A small helical binder for V-type ATP synthase subunit F

The binder covers a largely hydrophobic surface of bacterial V-type ATP synthase subunit F, where strands meet neighbouring helices and loops and leave some backbone open to hydrogen bonding. All structures and binding changes described here are computed predictions, not laboratory measurements.

Target sequence: MATTYRIAAVGDWESVMGFRAIGLDTYPVASVEEAKDKIRELAKTDCAVIYLTETLAKDMEELLDRYKDELRPAIILIPGREGSLGIGKENLQRAIERAVGADIL

Starting binder, 89 residues: SKELAAQALAYGEGVAKNSSKVTGSPEEFIEDFKEDLEEFLEDPEEYVDEAAKDVKKLVKKVQTQPASPKTLRKIPIKIALLVVYMANN

This is the structural model for those sequences.
Amino acid sequence: MATTYRIAAVGDWESVMGFRAIGLDTYPVASVEEAKDKIRELAKTDCAVIYLTETLAKDMEELLDRYKDELRPAIILIPGREGSLGIGKENLQRAIERAVGADIL
Amino acid sequence: SKELAAQALAYGEGVAKNSSKVTGSPEEFIEDFKEDLEEFLEDPEEYVDEAAKDVKKLVKKVQTQPASPKTLRKIPIKIALLVVYMANN
């Protein structure tokens, strides 16, 4: 009997659609509460890893803290709509746009 | 570029910590990650195309048969670089 592992992605539709194409179970959600419910549901399964958008994760730190000592699932953060893996290309463009907007007051 | 490499390594170190209960030691993760990072930096588009195919096969494999930590960590290594690529393109 084989041991199986599920790998899931939870986030807004646009942030998680690409993960479906590479074979992950994907769960688009519309709210933080929907995301929390999905994570609790997945934690009761054989799910080993959940990829979660940073935007949602910042509003559920208490829930995520409860799973950090569990054997599974491991929760890995991915960029959401804001794309904030530190100083990325999109973040640089936003900084430039803000500077330009301030000049055009 | 040096900025892309630094971003990728910082993200990869976070992934190594967060996945260590599934993938094994963070040190072994980072050693393997750096090998893929070198390939990624050499030709990001080619790496991403191959990595996406590899992840699809690996996910199917770990769903159907037991996998070692070495096999399991290939998935988050490749996904981490896919994520970095998408964040910069």
């Amino acid at each position: 009997m084989a041991t199986t592992y599920r790998i899931a992605a939870v986030g807004d539709w646009e942030s998680v659609m690409g993960f479906r194409a590479i074979g992950l179970d994907t769960y688009p959600v519309a709210s933080v509460e929907e995301a929390k419910d999905k994570i609790r549901e997945l934690a009761k399964t054989d799910c080993a890893v959940i990829y979660l958008t940073e935007t949602l994760a910042k509003d559920m730190e208490e829930l995520l803290d409860r799973y950090k000592d569990e054997l599974r699932p491991a929760i890995i953060l991915i960029p959401g709509r804001e794309g904030s893996l530190g100083i990325g290309k999109e973040n640089l463009q936003r900084a430039i746009e803000r500077a330009v907007g301030a000049d055009i007051l | 570029s040096k900025e892309l490499a630094a971003q990728a390594l910082a993200y990869g170190e976070g992934v190594a910590k967060n996945s260590s209960k599934v993938t094994g030691s963070p040190e072994e993760f980072i050693e393997d990650f750096k090998e893929d990072l070198e390939e990624f930096l050499e030709d990001p588009e080619e790496y991403v195309d191959e990595a996406a195919k590899d992840v699809k096969k690996l996910v199917k494999k770990v769903q159907t048969q037991p996998a070692s930590p070495k096999t399991l960590r290939k998935i988050p290594i490749k996904i981490a670089l896919l994520v970095v690529y998408m964040a910069n393109n």

At the start, the binder's third and fourth helices cover target Ile7, Phe19 and Ile22, while its first helix and the following loop run along target Tyr67 to Leu77. Each round makes one mutation in the best design so far.

Round 1. L82K replaces a leucine in the binder's fourth helix that brushes target Ile22. The mutant is predicted to bind far more loosely than the starting design, and is dropped. Lys82 finds no stable partner, probably because a charged side chain is poorly suited to this hydrophobic spot.

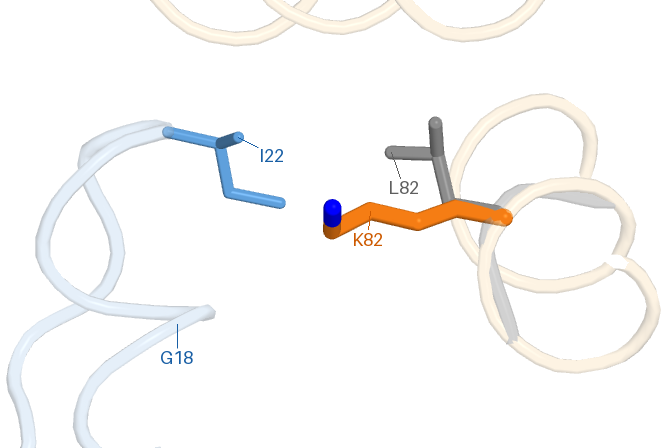
L82K near target Gly18 and Ile22, with the old binder overlaid on the new pose; in close-ups the old side chain is gray, the new one orange and target residues blue. Only one of the repeated predictions is pictured each time, with dashes for its possible hydrogen bonds; some don't hold up in repeat predictions, and the text doesn't count them.

Round 2. V59A shortens a third-helix valine that lightly touches target Ile7, Ile22, Gly23 and Leu24. If we introduce it, we expect looser binding, so Val59 stays. Alanine reaches only Gly23 and Leu24, and binder Ile79 loses its packing against target Ile22. Despite new contacts with target Tyr5, the hydrophobic patch is probably less well filled.

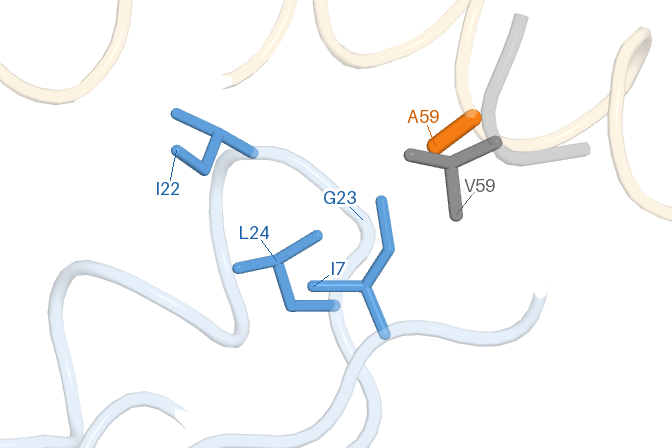
V59A with target Ile7, Ile22, Gly23 and Leu24.

Round 3. V83I enlarges a fourth-helix valine that rests against target Phe19 and Pro79. Its predicted binding is judged equivalent to that of the best design so far, and it is not kept. Ile83 retains Pro79 but loses Phe19, while binder Ala67 gains a backbone hydrogen bond with target Thr3. The extra carbon seems tolerated without improving the fit.

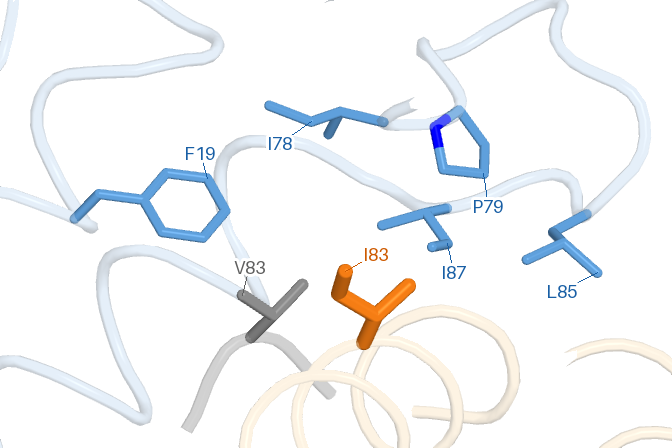
V83I with target Phe19, Ile78, Pro79, Leu85 and Ile87.

Round 4. A87V alters a fourth-helix alanine that has no lasting contact with the target. Following this mutation, the target is predicted to be bound about as well as before, so Ala87 remains. Valine does reach target Pro79, but this peripheral contact apparently adds little.

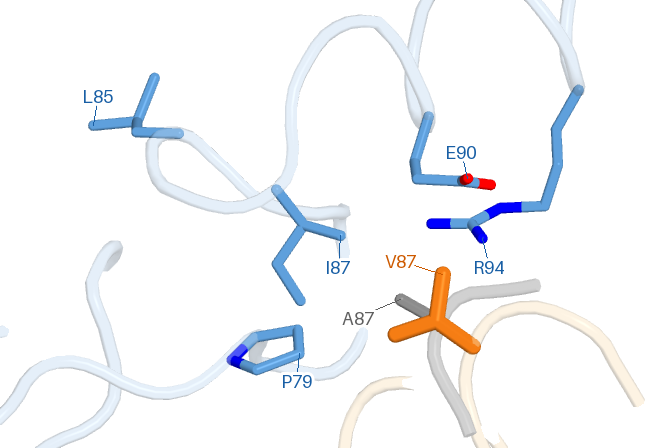
A87V with target Pro79, Leu85, Ile87, Glu90 and Arg94.

Round 5. V22A trims a binder loop valine that grazes target Ala48, Leu71 and Ala74. Modelled binding after the mutation is worse, and it is discarded. Ala22 keeps only a faint contact with Leu71. Its neighbour Lys21 loses its hold on target Pro73 and Ala74, although new hydrogen bonds form to the backbone of target Lys68 and Ile75. The loop probably needs more hydrophobic bulk than alanine supplies.

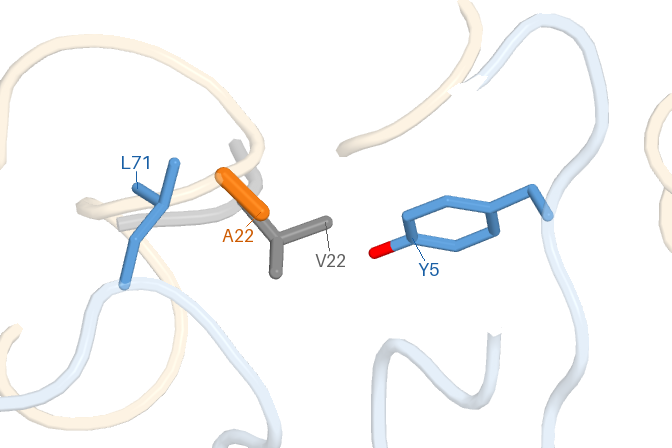
V22A with target Tyr5 and Leu71, the old binder overlaid on the new pose.

Round 6. V62S changes a third-helix valine whose backbone hydrogen-bonds to that of target Tyr5. Should the binder carry it, its affinity is expected to fall, so Val62 is retained. Serine preserves that bond, adds another to the Tyr5 backbone and packs against the residue, so the contacts do not explain the loss. One possibility is that a polar group is costly to bury here.

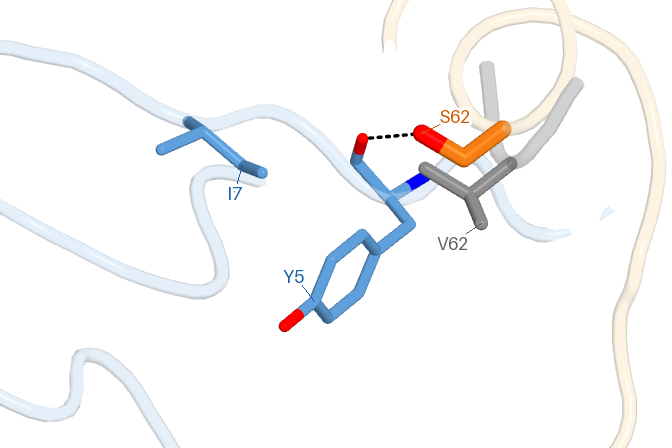
V62S with target Tyr5 and Ile7.

Round 7. Q63V replaces a third-helix glutamine in light contact with target Thr4, Tyr5 and Asp25. This variant is predicted to bind more loosely and is set aside. Valine skims Thr4, Tyr5 and Arg6 but no longer reaches Asp25. A short, nonpolar side chain likely suits this polar edge poorly.

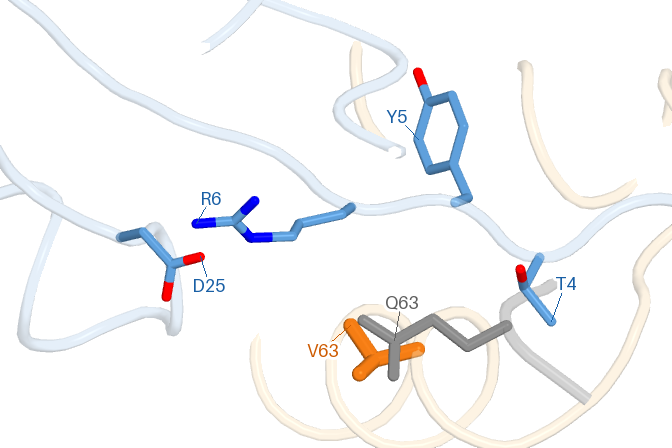
Q63V with target Thr4, Tyr5, Arg6 and Asp25.

Round 8. V15M lengthens a first-helix valine that sits against target Ile76. If we introduce it, the prediction is much looser binding, so Val15 stays. Methionine only grazes Ile76 and Tyr51, and a new contact between binder Tyr11 and target Pro79 does not compensate. The compact valine probably fits against the strand in a way that a long, flexible chain cannot.

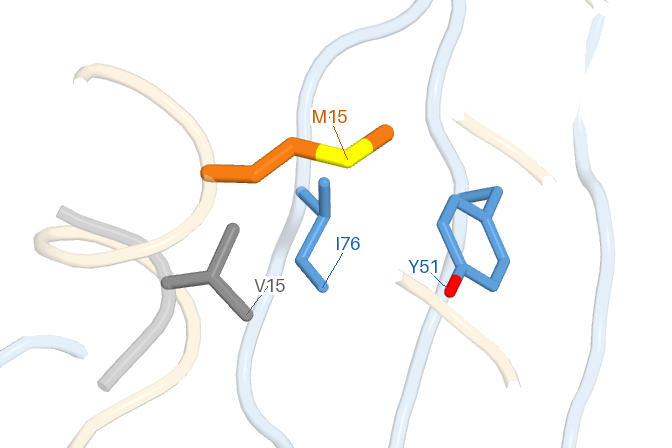
V15M with target Tyr51 and Ile76.

Round 9. V83A shrinks the fourth-helix valine lying against target Phe19 and Pro79. Compared with the best design so far, its computed binding is far worse, and it is rejected. Alanine keeps only Pro79, and the binder shifts: its Tyr11 settles against target Leu77, Ile78 and Pro79, while its Ile79 leaves target Ile22. Isoleucine also lost Phe19 without penalty, so the likelier cause is too little bulk to seat the helix.

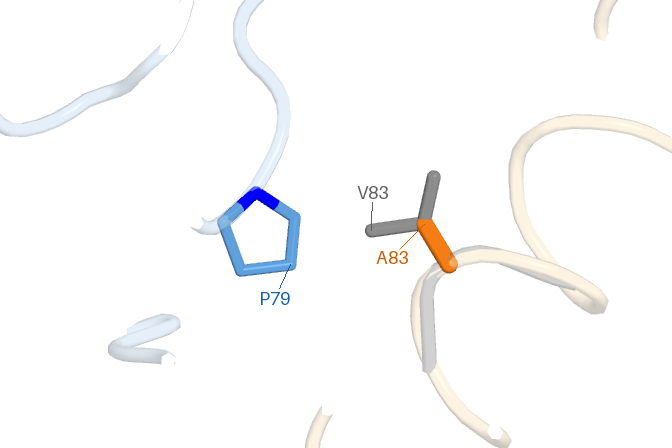
V83A with target Pro79, the old binder overlaid on the new pose.

Round 10. S25D puts a negative charge on a binder loop position that has no regular contact with the target. Following it, the target is expected to be bound about as well as before, and Ser25 is left in place. Aspartate finds no partner either, which probably explains the indifference.

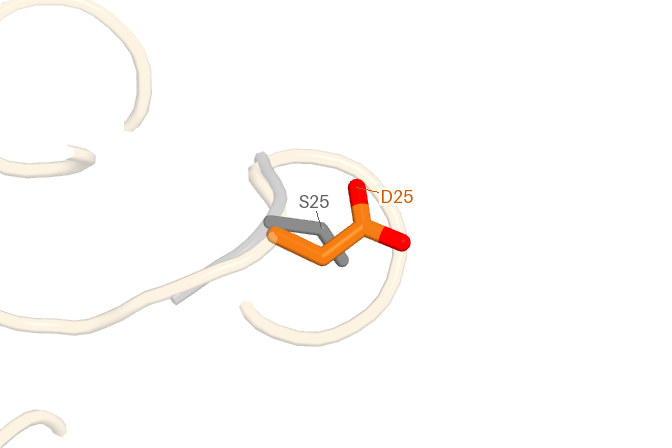
S25D, with the old binder overlaid on the new pose and no target residue close enough to draw.

Round 11. L82F puts an aromatic ring in place of the fourth-helix leucine that brushes target Ile22. Predicted binding after this mutation is worse, so Leu82 stays. Phenylalanine makes no lasting contact with the target. It costs less than lysine did, suggesting that hydrophobicity helps but that leucine's shape matters too.

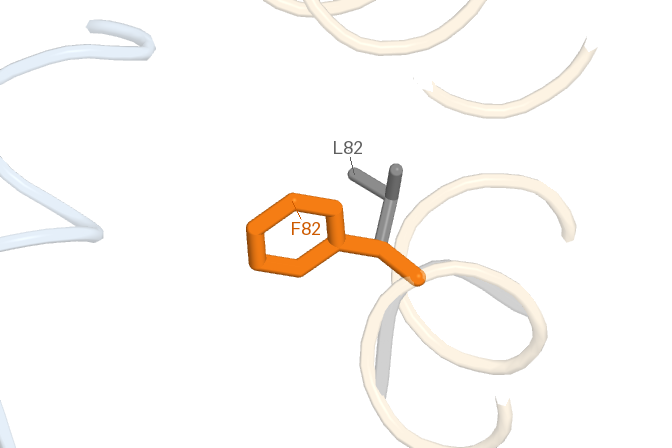
L82F, with the old binder overlaid on the new pose and no target residue close enough to draw.

Round 12. Q63K gives a positive charge to the third-helix position where glutamine lightly touches target Thr4, Tyr5 and Asp25. Should the binder carry it, its affinity is predicted to rise, and this becomes the best design so far. Lys63 forms a salt bridge with Asp25 and a backbone hydrogen bond with Tyr5. Elsewhere, binder Gln7, Ala10 and Val22 gain contacts with target Leu85, Leu92 and Arg72, respectively. Charge pairing is the likely benefit, since lysine offers both the reach and the charge that valine lacked.

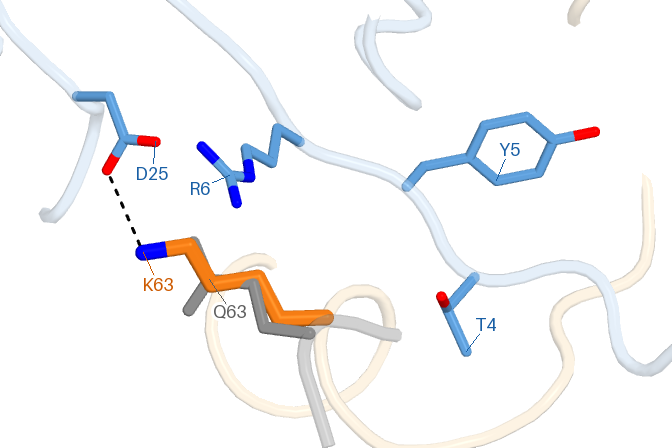
Q63K with target Thr4, Tyr5, Arg6 and Asp25.

Round 13. P76V replaces a fourth-helix proline that just reaches target Tyr51 and Ile76. The variant is predicted to bind more tightly than the Q63K design and is carried forward, with both mutations. Val76 packs against target Ile76, and binder Leu72 meets target Ala48. Binder Val22 moves from target Arg72 to Ala74, while contacts with target Leu85 and Leu92 are lost. Valine probably fills the space better, and restoring a backbone NH may also steady the helix.

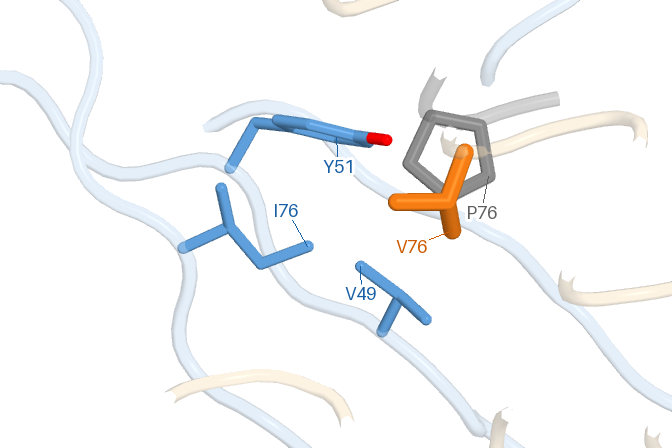
P76V with target Val49, Tyr51 and Ile76.

Round 14. E13P replaces a first-helix glutamate that forms a salt bridge with target Arg98. If we introduce it, we expect binding to hold steady, and it is not adopted. Proline has no stable target contact, so the bridge seems to contribute little. Proline usually disrupts helices, however, so this is no assurance that the binder would fold equally well.

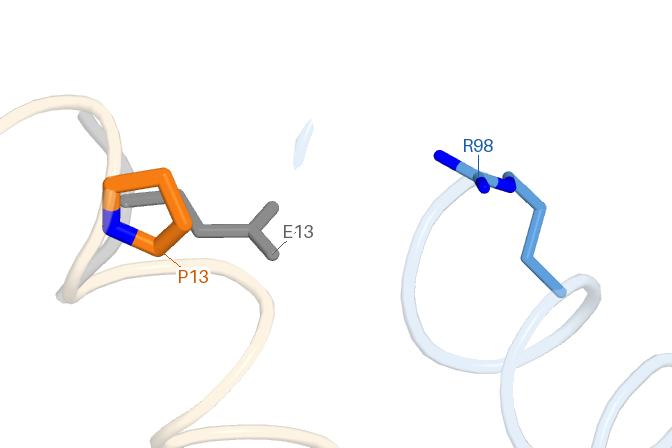
E13P with target Arg98.

Round 15. V22M lengthens the binder loop valine that now rests on target Ala74. Its modelled binding is judged equivalent to that of the best design so far, so Val22 remains. Methionine lies against target Tyr5, Leu71 and Arg72. Binder Lys21 loses target Pro73 and Ala74 and bonds to the Lys68 backbone, much as with V22A. That suggests alanine's problem was its own lost packing, which methionine replaces.

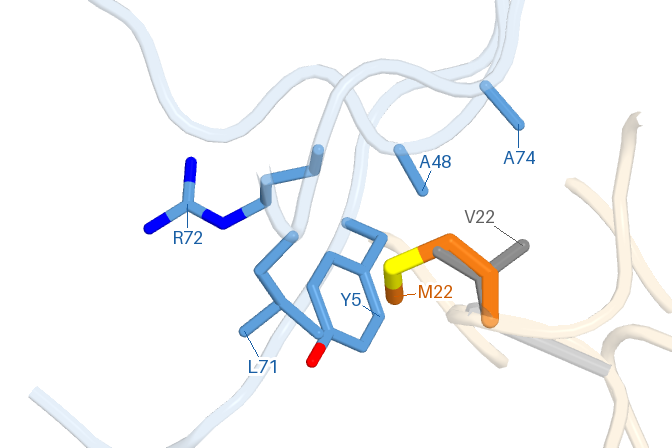
V22M with target Tyr5, Ala48, Leu71, Arg72 and Ala74, the old binder overlaid on the new pose.

Round 16. K63R exchanges the third-helix lysine paired with target Asp25 for another positive residue. Following it, the target is predicted to be bound about equally well, and Lys63 is kept. Arginine preserves the salt bridge and also packs against target Arg6, where repulsion between like charges may cancel any gain.

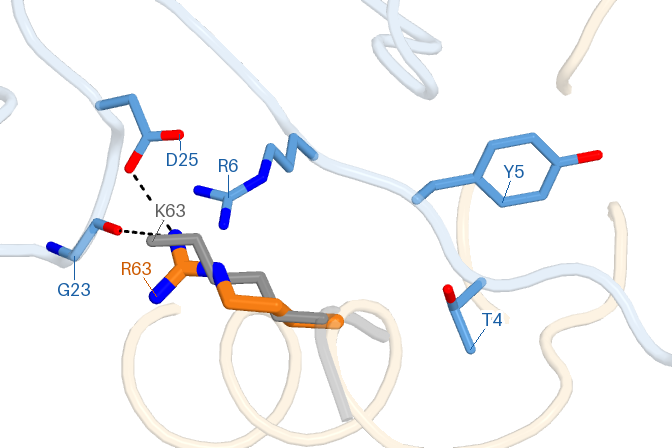
K63R with target Thr4, Tyr5, Arg6, Gly23 and Asp25.

The best design overall carries Q63K and P76V, and is predicted to bind far better than the starting design.

Final binder: SKELAAQALAYGEGVAKNSSKVTGSPEEFIEDFKEDLEEFLEDPEEYVDEAAKDVKKLVKKVKTQPASPKTLRKIVIKIALLVVYMANN

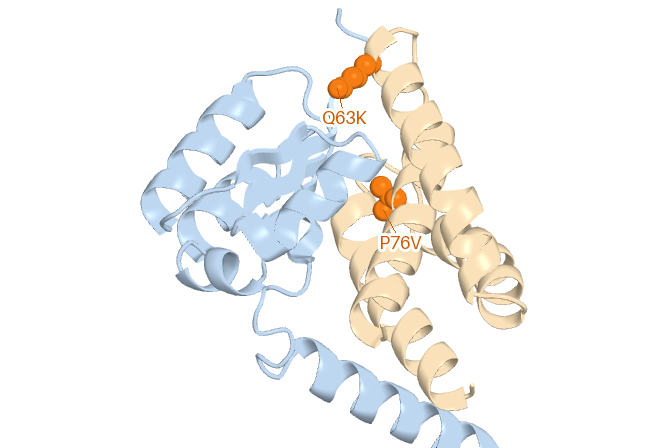
The whole final complex, with the target pale blue, the binder pale orange and side chains that differ from the start as orange spheres.

For this target, the predictions favor closely fitted aliphatic side chains across the hydrophobic surface. Target Ile76 suits compact valines at binder positions 15 and 76. The patch around target Ile22 favors Val59 and Leu82, and binder position 83 needs valine or isoleucine beside target Pro79. Binder position 22 accepts valine or methionine, and position 62 prefers valine to serine. At the polar edge, target Asp25 favors lysine or arginine at binder position 63.

Binder Tyr11 and Lys21 hydrogen-bond to the target's backbone, and Ile75 and Ile79 cover its hydrophobic surface, but their importance is untested. Binder positions 13, 25 and 87 look permissive for the substitutions tried. The predictions argue against alanine at binder positions 22, 59 and 83, methionine at 15, valine at 63, and a charge or aromatic ring at 82, where even a light contact appears to matter.